Researcher: How does a small protein grip a site made largely of loops, where oily side chains lie among charged groups and exposed backbone? Our target is the probable 3-mercaptopyruvate sulfurtransferase (tum1) of Schizosaccharomyces pombe, and the candidate is an 80-residue minibinder.

Target sequence: MFSVGKKISFILPIKGVLQKLKDNAQKTVLLDATWYLPTDTKNGKKEYLESRLPGAQYFDIDEAKDHKNPLPHMLPPADEFASYVGKLGIDRNTNVIIYDRKGFFSSPRVFWTFKVFGHEHVFLFPNAFNAWKTEGLELETGEPRTPKPVVYEGAKLNKDLVASFDDIVKVIESPDAAGVHIVDARAHERFLGNVPESRPGLASGHIPTSINIPFTETTAAGITAPKPEEDLEKVFSSHGLTDKSVPIITSCGSGVTASVLFAALKECGFKDVRVYDESWSGYGKRANEDSSLLATGP

Starting binder: DKYVRIRISGVDPELLRKFAEEVQRIAEKYGVKVEIYVDGDTIEITLRGLSEDTAEWLILELRFLAYELGIKVEVEFRKE

Structure prediction before any mutation:
């Protein structure tokens, strides 16, 4: 009797989360990675300060970034990442379980960030607040717990998980020889170039050769959870993504929703997935100055 | 009777039309009825036939669509 092999999922149901939290052999830290769109009236830090999963620390995507880069949400230097997470009580051997209040929106960006710097014990907990309440567990209120800072050693950027502008150019200059799929997580009208970009100086359109999979096609119940793996495979195959060995680069406006696609693709067993961290925020500026970098329409 | 209402004004008419087209596509995803009123540079979209849970997800998708398109929207949910 043989069973079909299945990869170990980094997306945990509540029971998997609770098992890791009670494991005395390895420290577990919950991260609240809640981030809201600039047009939203809600504030993730404020909500975290009011209530959270017990013992959760707040990971601020807008604080843990490259402060020298004018582009939004760019990855921090490795030593600054290490200092940031060390202050949250996280070392290399810590299990990190990441949630966000929307369910499956900003937490994949933080998941990807940990993976990029070589942290292997990192997991996603979608639909966390509903799952927690359904299990009969209480939220923590009042003043958040203060973690004991630790030293995080060995943070090093893994270039296999990050795409650069030069990587994009190589693909569009020789698309057949490159054999790489560029996948754009943005809304369809932005991909088509049918609407102006909200930020000044960005071209309207998309990276030549790229395909559009708006990230909400990969989520269930709005954006509370990823779709089940079998439904994700249908989404990707309907867009021509069937060979799990073919390299994929995800892009979006600023790298947040491209990380949703990153997590969904990895869950489906795609082996080589990178996020283009600059995304349209950087690329769109260059495309204004060089028409060979810009495509519009289907 | 429950509904979600979206109001947008002071935005390019072509952008408003494309926003409305995307709203209709999203509404089909959730199986809800869409009523659209357009008056010059103002659009009012009303989505009906939805549960409170569906309304929460719909509002989130609509806010994300508005952010991606670079438009400011007023979104409200009414119960009754």
């Amino acid at each position: 009797m043989f069973s079909v092999g299945k990869k170990i999922s980094f997306i945990l149901p509540i029971k998997g989360v609770l098992q890791k939290l009670k494991d005395n052999a390895q420290k577990t830290v919950l991260l609240d990675a809640t981030w809201y769109l600039p047009t939203d009236t809600k504030n993730g830090k404020k909500e975290y300060l009011e209530s959270r999963l017990p013992g959760a620390q707040y990971f601020d995507i807008d604080e843990a970034k490259d402060h020298k880069n004018p582009l939004p949400h760019m990855l921090p230097p490795a030593d600054e990442f290490a200092s940031y997470v060390g202050k949250l009580g996280i070392d290399r051997n810590t299990n990190v379980i990441i949630y966000d209040r929307k369910g499956f929106f900003s937490s994949p960006r933080v998941f990807w960030t940990f993976k990029v710097f070589g942290h292997e014990h990192v997991f996603l907990f979608p639909n966390a607040f509903n799952a927690w309440k359904t299990e009969g567990l209480e939220l923590e209120t009042g003043e958040p717990r203060t973690p004991k800072p630790v030293v995080y050693e060995g943070a090093k950027l893994n270039k296999d998980l990050v795409a650069s502008f030069d990587d994009i150019v190589k693909v569009i200059e020789s698309p057949d020889a490159a054999g790489v799929h560029i996948v754009d997580a943005r809304a369809h009208e932005r991909f088509l170039g049918n609407v102006p970009e909200s930020r000044p100086g960005l071209a309207s359109g998309h990276i030549p050769t790229s395909i559009n999979i708006p990230f909400t096609e990969t989520t269930a119940a709005g954006i509370t959870a990823p779709k089940p793996e079998e439904d994700l495979e249908k989404v990707f195959s309907s867009h021509g993504l069937t060979d799990k060995s073919v390299p994929i680069i995800t892009s979006c406006g600023s790298g947040v929703t491209a990380s949703v696609l990153f997590a969904a693709l990895k869950e489906c067993g795609f082996k080589d997935v990178r996020v283009y961290d600059e995304s349209w925020s950087g690329y769109g500026k260059r495309a204004n100055e060089d028409s060979s970098l810009l495509a519009t329409g289907p | 009777d429950k509904y979600v209402r979206i109001r947008i004004s002071g935005v390019d008419p072509e952008l408003l039309r494309k926003f409305a087209e995307e709203v209709q596509r999203i509404a089909e995803k959730y199986g809800v009825k869409v009523e659209i009123y357009v008056d010059g540079d103002t659009i009012e979209i009303t989505l009906r036939g939805l549960s409170e849970d569906t309304a929460e997800w719909l509002i989130l998708e609509l806010r994300f669509l508005a952010y991606e398109l670079g438009i400011k929207v007023e979104v409200e949910f009414r119960k009754e």

Modeller: It has to fit the nonpolar surface without stranding polar groups away from water. The structures and binding verdicts here all come from computation, not measurement. The starting design, our initial running best, has no reliably predicted position on the target.

Researcher: Is E22F, in the binder's first helix, beneficial, detrimental or neutral?

Modeller: Neutral, by prediction: the two designs fare equally poorly. Phenylalanine replaces an acidic side chain with a nonpolar ring, but the binder's placement stays uncertain, so there are no trustworthy contacts to interpret. Glu22 stays.

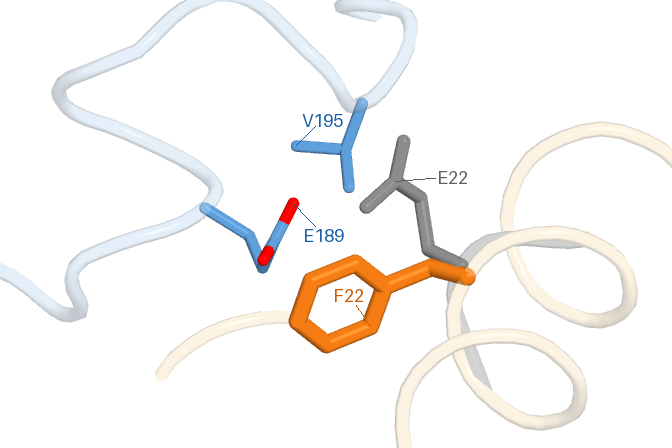
E22F near target Glu189 and Val195, with the old binder laid onto the new pose, the old side chain gray, the new one orange and target residues blue. The close-ups each come from a single predicted structure, whose polar contacts are dashed; the description keeps to bonds found in a majority of the models.

Researcher: If we introduce L60F in the second helix, should we expect the binder to improve?

Modeller: Yes, improvement is expected, and this becomes the running best. With Leu60 the binding arrangement is unresolved, whereas binder Phe60 settles against target Tyr36, Lys102, Phe105 and Ile223. These offer aromatic rings, a branched hydrocarbon and the long carbon stem of a lysine. A flat ring probably fits that surface more fully than leucine can.

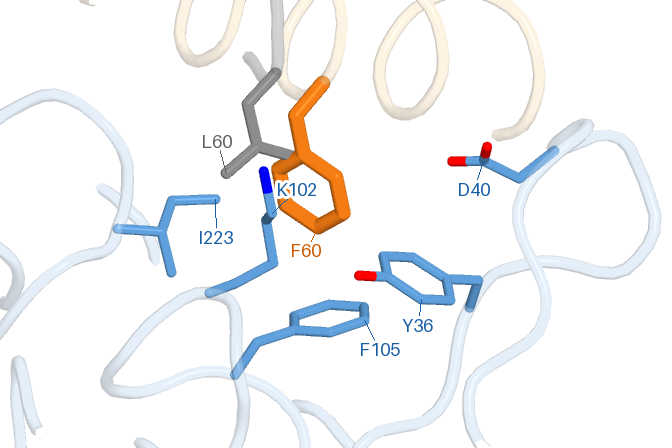
L60F with target Tyr36, Asp40, Lys102, Phe105 and Ile223.

Researcher: Does E22Q/D53E/F60L give better affinity than the running best has?

Modeller: No, predicted affinity is poorer. Binder Glu22 lies near target Glu189, so a neutral glutamine might ease repulsion, while Asp53 in the binder's second helix has no consistent partner. But the design also gives up the Phe60 ring, and it no longer docks convincingly. I suspect that loss, though the edits are not separated. None is kept.

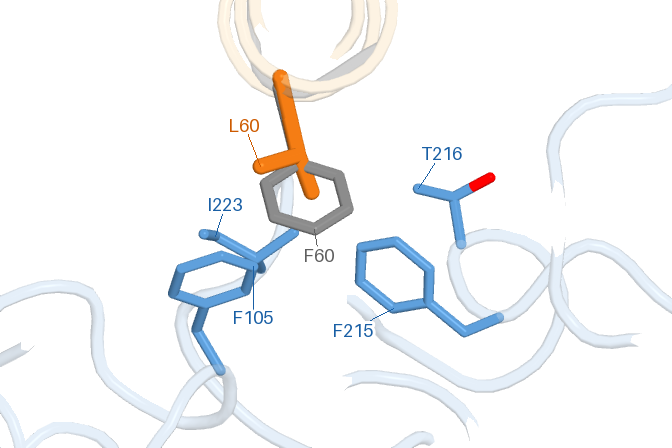
F60L, with the old binder laid onto the new pose, beside target Phe105, Phe215, Thr216 and Ile223.

Researcher: Does K18Y/E22L/F60L reduce the binder's affinity?

Modeller: Yes, modelled affinity decreases, and the running best stands. Binder Lys18 forms a salt bridge with target Glu189, which tyrosine cannot reproduce. Leucine at 22 removes the nearby like charge, but leucine at 60 removes the aromatic packing. The placement becomes unreliable, and losing either the bridge or the ring could contribute.

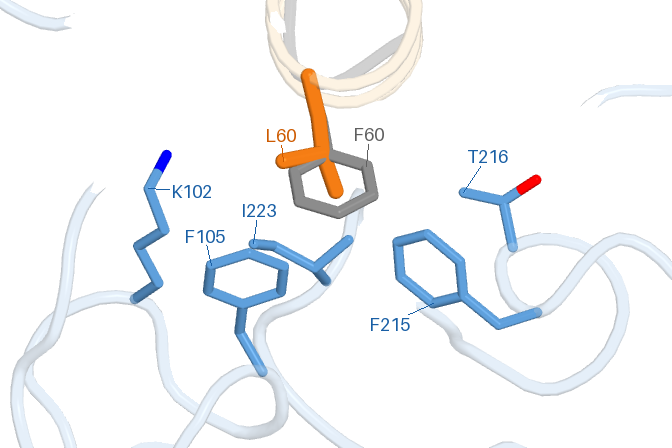
F60L, with the old binder overlaid on the new pose, near target Lys102, Phe105, Phe215, Thr216 and Ile223.

Researcher: Which label suits L15I/K18M/F60L: beneficial, detrimental or neutral?

Modeller: Detrimental, the prediction says, so these edits are dropped. In the running best, binder Leu15 rests on target Val195. Isoleucine changes that side chain's branching, methionine removes the charge that pairs with target Glu189, and Phe60 is gone again. Every design so far with Leu60 lacks a dependable binding mode, including this one, which suggests a shared cause.

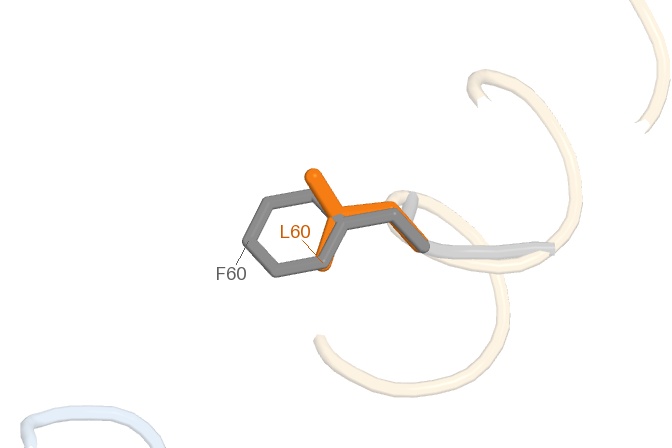
F60L, with the old binder laid onto the new pose and no target residue close enough to draw.

Researcher: Should we expect an improvement from F60W?

Modeller: No, expect a decline. Phenylalanine's fit against target Tyr36, Lys102, Phe105 and Ile223 gives way to an uncertain placement. Being aromatic is apparently not enough: tryptophan's fused rings may be too large or awkwardly shaped, while leucine may cover too little. Phe60 stays.

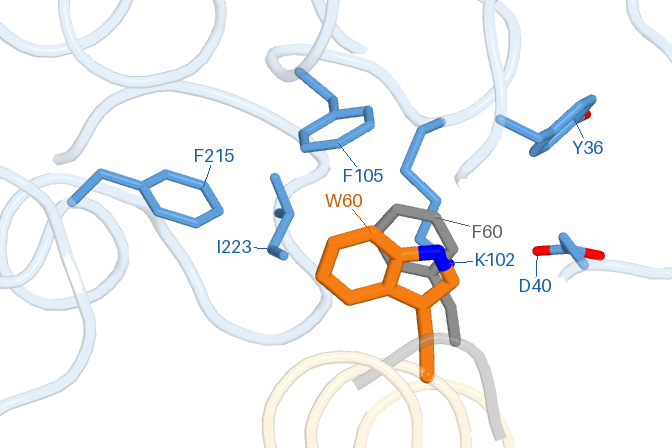
F60W with target Tyr36, Asp40, Lys102, Phe105, Phe215 and Ile223.

Researcher: Does K29L/E61Y/F64W give better affinity than the running best?

Modeller: Yes, far better predicted affinity, and all three edits carry forward. In the second helix, binder Glu61 only grazes target Gly222 and Ile223, whereas Tyr61 lies against target Thr216. Binder Phe64 meets target Leu37, Phe105, Phe215 and Thr257; Trp64 keeps Leu37 and Phe215 and exchanges the others for Ala187 and Thr216. In the first helix, Lys29 touches target Ala221, but Leu29 has no lasting contact.

Elsewhere, binder Tyr30 gains a hydrogen bond to the backbone of target Ala221, and binder Leu69 leaves target Val195. The broad rings at 61 and 64 plausibly cover this fairly nonpolar patch better, but no single edit can take the credit.

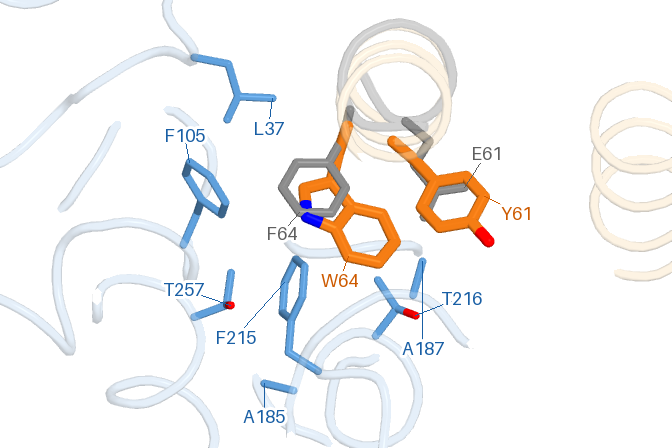
F64W and E61Y with target Leu37, Phe105, Ala185, Ala187, Phe215, Thr216 and Thr257.

Researcher: Does Q24I/G40N reduce affinity?

Modeller: No, computed affinity seems steady, and the edits are not kept. Binder positions 24, in the first helix, and 40, in a loop, have no regular target partner before or after. Binder Leu15 gains contact with target Glu189, while binder Tyr30 loses its hydrogen bond and packing with target Ala221, and binder Arg63 leaves target Asp40. These shifts may cancel or simply matter little.

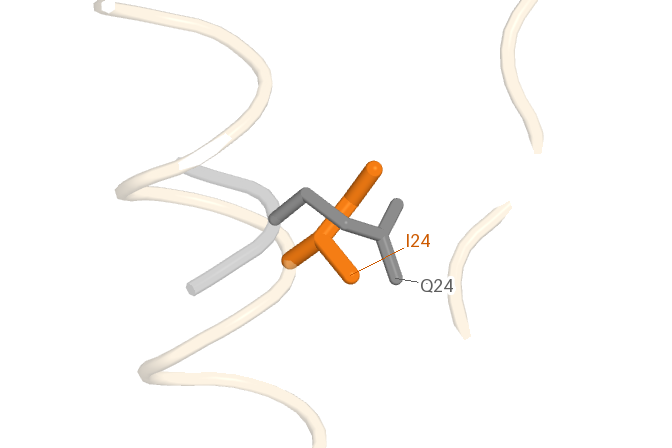
Q24I, with no target residue near enough to draw.

Researcher: Would you call Q24I/E44T beneficial, detrimental or neutral?

Modeller: Neutral in the prediction, leaving the running best unchanged. Threonine generally suits strands, and position 44 is in the binder's third strand, but neither the old nor the new residues at 24 and 44 engage the target consistently.

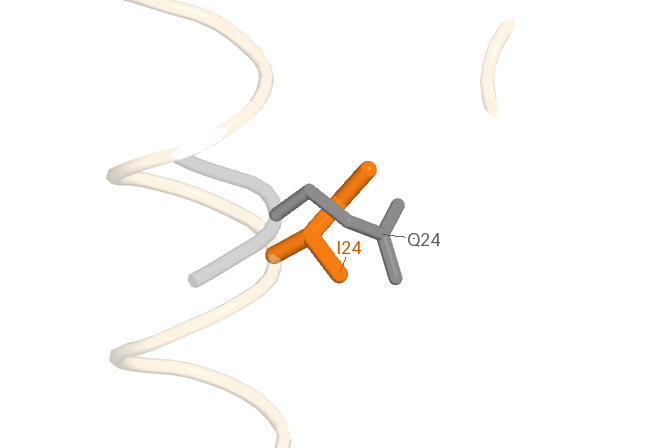
Q24I, with no target residue within drawing distance.

Researcher: If we introduce L29K/V32I/D41G/T42K, should the binder improve?

Modeller: Yes, improvement is expected, and this is the new running best. Lysine returns at 29, positions 32 and 41 lie in binder loops, and 42 is in the third strand. None holds a target contact before or after. Binder Leu15 gains packing against target Glu189 and binder Tyr30 loses its hold on target Ala221, but those shifts also accompany the neutral Q24I/G40N. The contacts do not explain this gain.

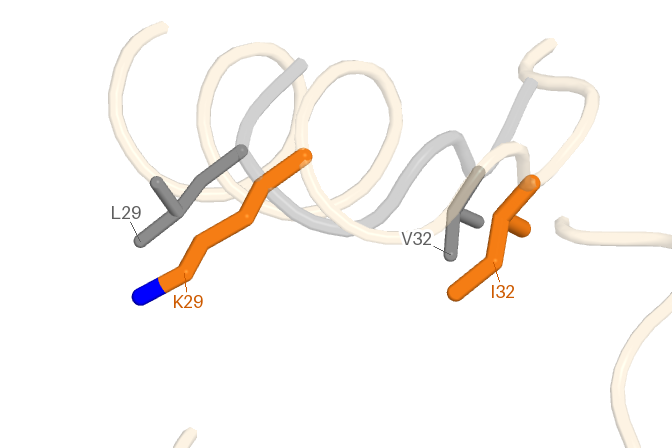
L29K and V32I, with no target residue close enough to show.

Researcher: Does L69M give better affinity than the running best has?

Modeller: No, predicted affinity is about equal, so Leu69 stays. This second-helix leucine rests against target Glu189, while the more flexible methionine only brushes Glu189 and Val195. Binder Arg63 gains a salt bridge with target Asp40, with no evident net benefit.

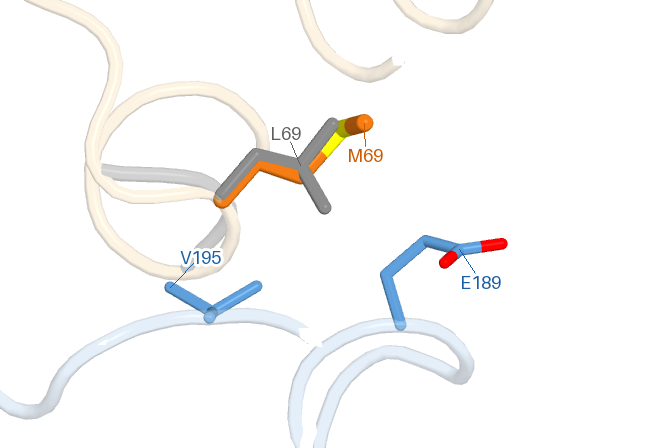
L69M with target Glu189 and Val195.

Researcher: Does R63H/Y67W reduce the binder's affinity?

Modeller: Yes, predicted affinity falls sharply, and both second-helix edits are discarded. Binder His63 touches target Asp40 as Arg63 does. Binder Trp67 keeps Tyr67's contacts with target Leu37, Pro38 and Thr39, and adds packing and a backbone hydrogen bond with Ser198. Binder Trp64 gains target Phe105, while binder Leu15 loses target Glu189.

Those contacts hardly account for so large a fall. Mostly uncharged histidine may complement the aspartate less well, or tryptophan's bulk may strain the fit, but the two edits cannot be told apart here.

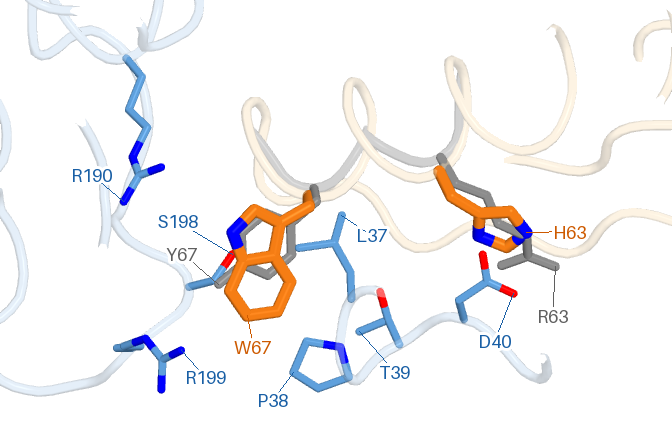
Y67W and R63H with target Leu37, Pro38, Thr39, Asp40, Arg190, Ser198 and Arg199.

Researcher: Is D12N/T46V/L69M beneficial, detrimental or neutral?

Modeller: Slightly beneficial, as modelled, and it becomes the running best. In a binder loop, Asn12 skims target Asn194 just as Asp12 does, without the charge. Position 46, in the third strand, has no stable target contact as threonine or valine. Met69 again trades leucine's packing on target Glu189 for light contact with Glu189 and Val195. Since L69M alone is neutral, the small gain may come from the other edits or from the combination.

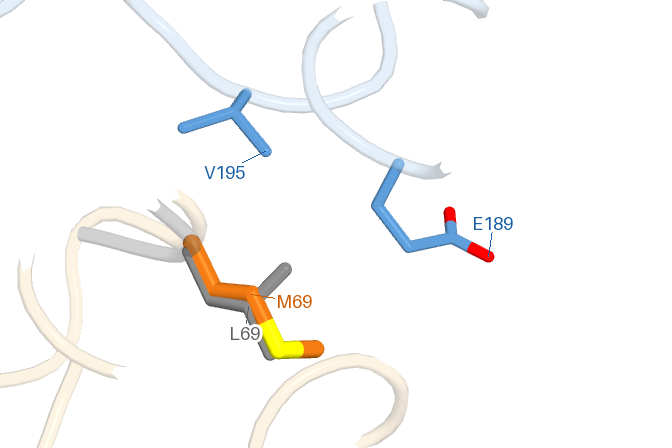
L69M beside target Glu189 and Val195.

Researcher: Should we expect D53E to improve the binder?

Modeller: No, expect no meaningful change, and Asp53 stays. Aspartate has no consistent partner here, and the longer glutamate only just reaches target Asn130, probably too lightly to matter. The salt bridge between binder Arg63 and target Asp40 appears again, also without a clear gain.

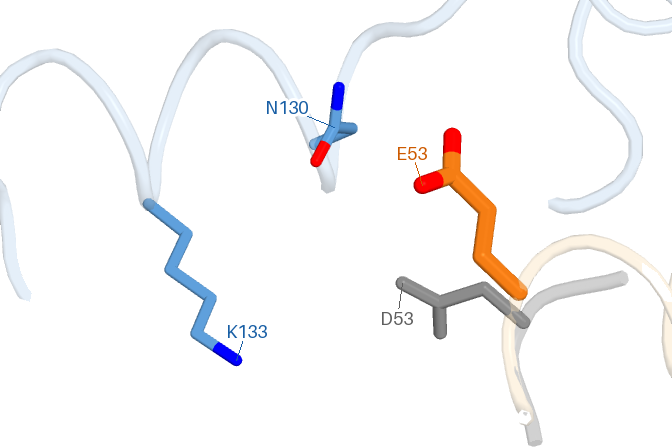
D53E with target Asn130 and Lys133.

Researcher: Which design is best overall?

Modeller: The one carrying D12N/V32I/D41G/T42K/T46V/L60F/E61Y/F64W/L69M relative to the start. It is predicted to bind far better than the starting design, and its interface is modelled with confidence.

Final binder: DKYVRIRISGVNPELLRKFAEEVQRIAEKYGIKVEIYVDGGKIEIVLRGLSEDTAEWLIFYLRWLAYEMGIKVEVEFRKE

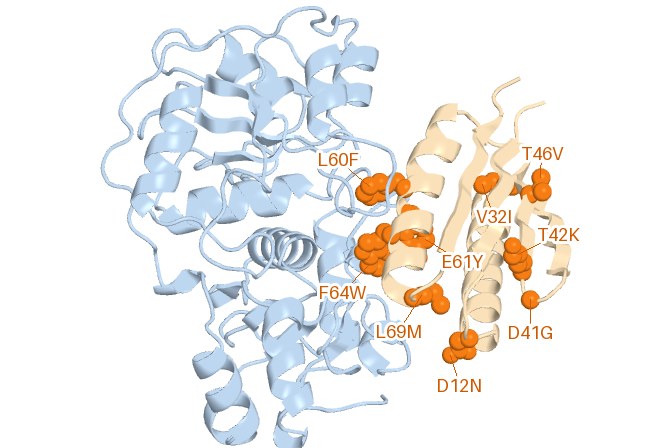
The whole final complex, with the target pale blue, the binder pale orange and side chains that differ from the start as orange spheres.

Researcher: What does this target want from a binder?

Modeller: The predictions favor an aromatic face on the binder's second helix. The clearest case is Phe60, against target Tyr36, Lys102, Phe105 and Ile223. Tyr61 on target Thr216 and Trp64 on target Leu37, Arg186, Ala187, Phe215 and Thr216 are supported as part of a group of edits. Flanking them, binder Trp57 covers target Ala221, Gly222 and Thr224, and binder Tyr67 meets target Leu37 and Thr39.

Complementary charges accompany the rings. Binder Lys18 pairs with target Glu189, beside binder Leu15 on target Glu189 and Val195. Binder Glu68 pairs with target Arg190 and hydrogen-bonds to the backbone of target Ala187. Trp57 and Glu68 are never varied, so their importance is inferred from contacts alone.

The predictions argue against leucine or tryptophan at 60, and against combining His63 with Trp67. They favor rings sized to each patch with matching charges alongside, and they give no reason to assume that a bigger side chain or an extra contact will help.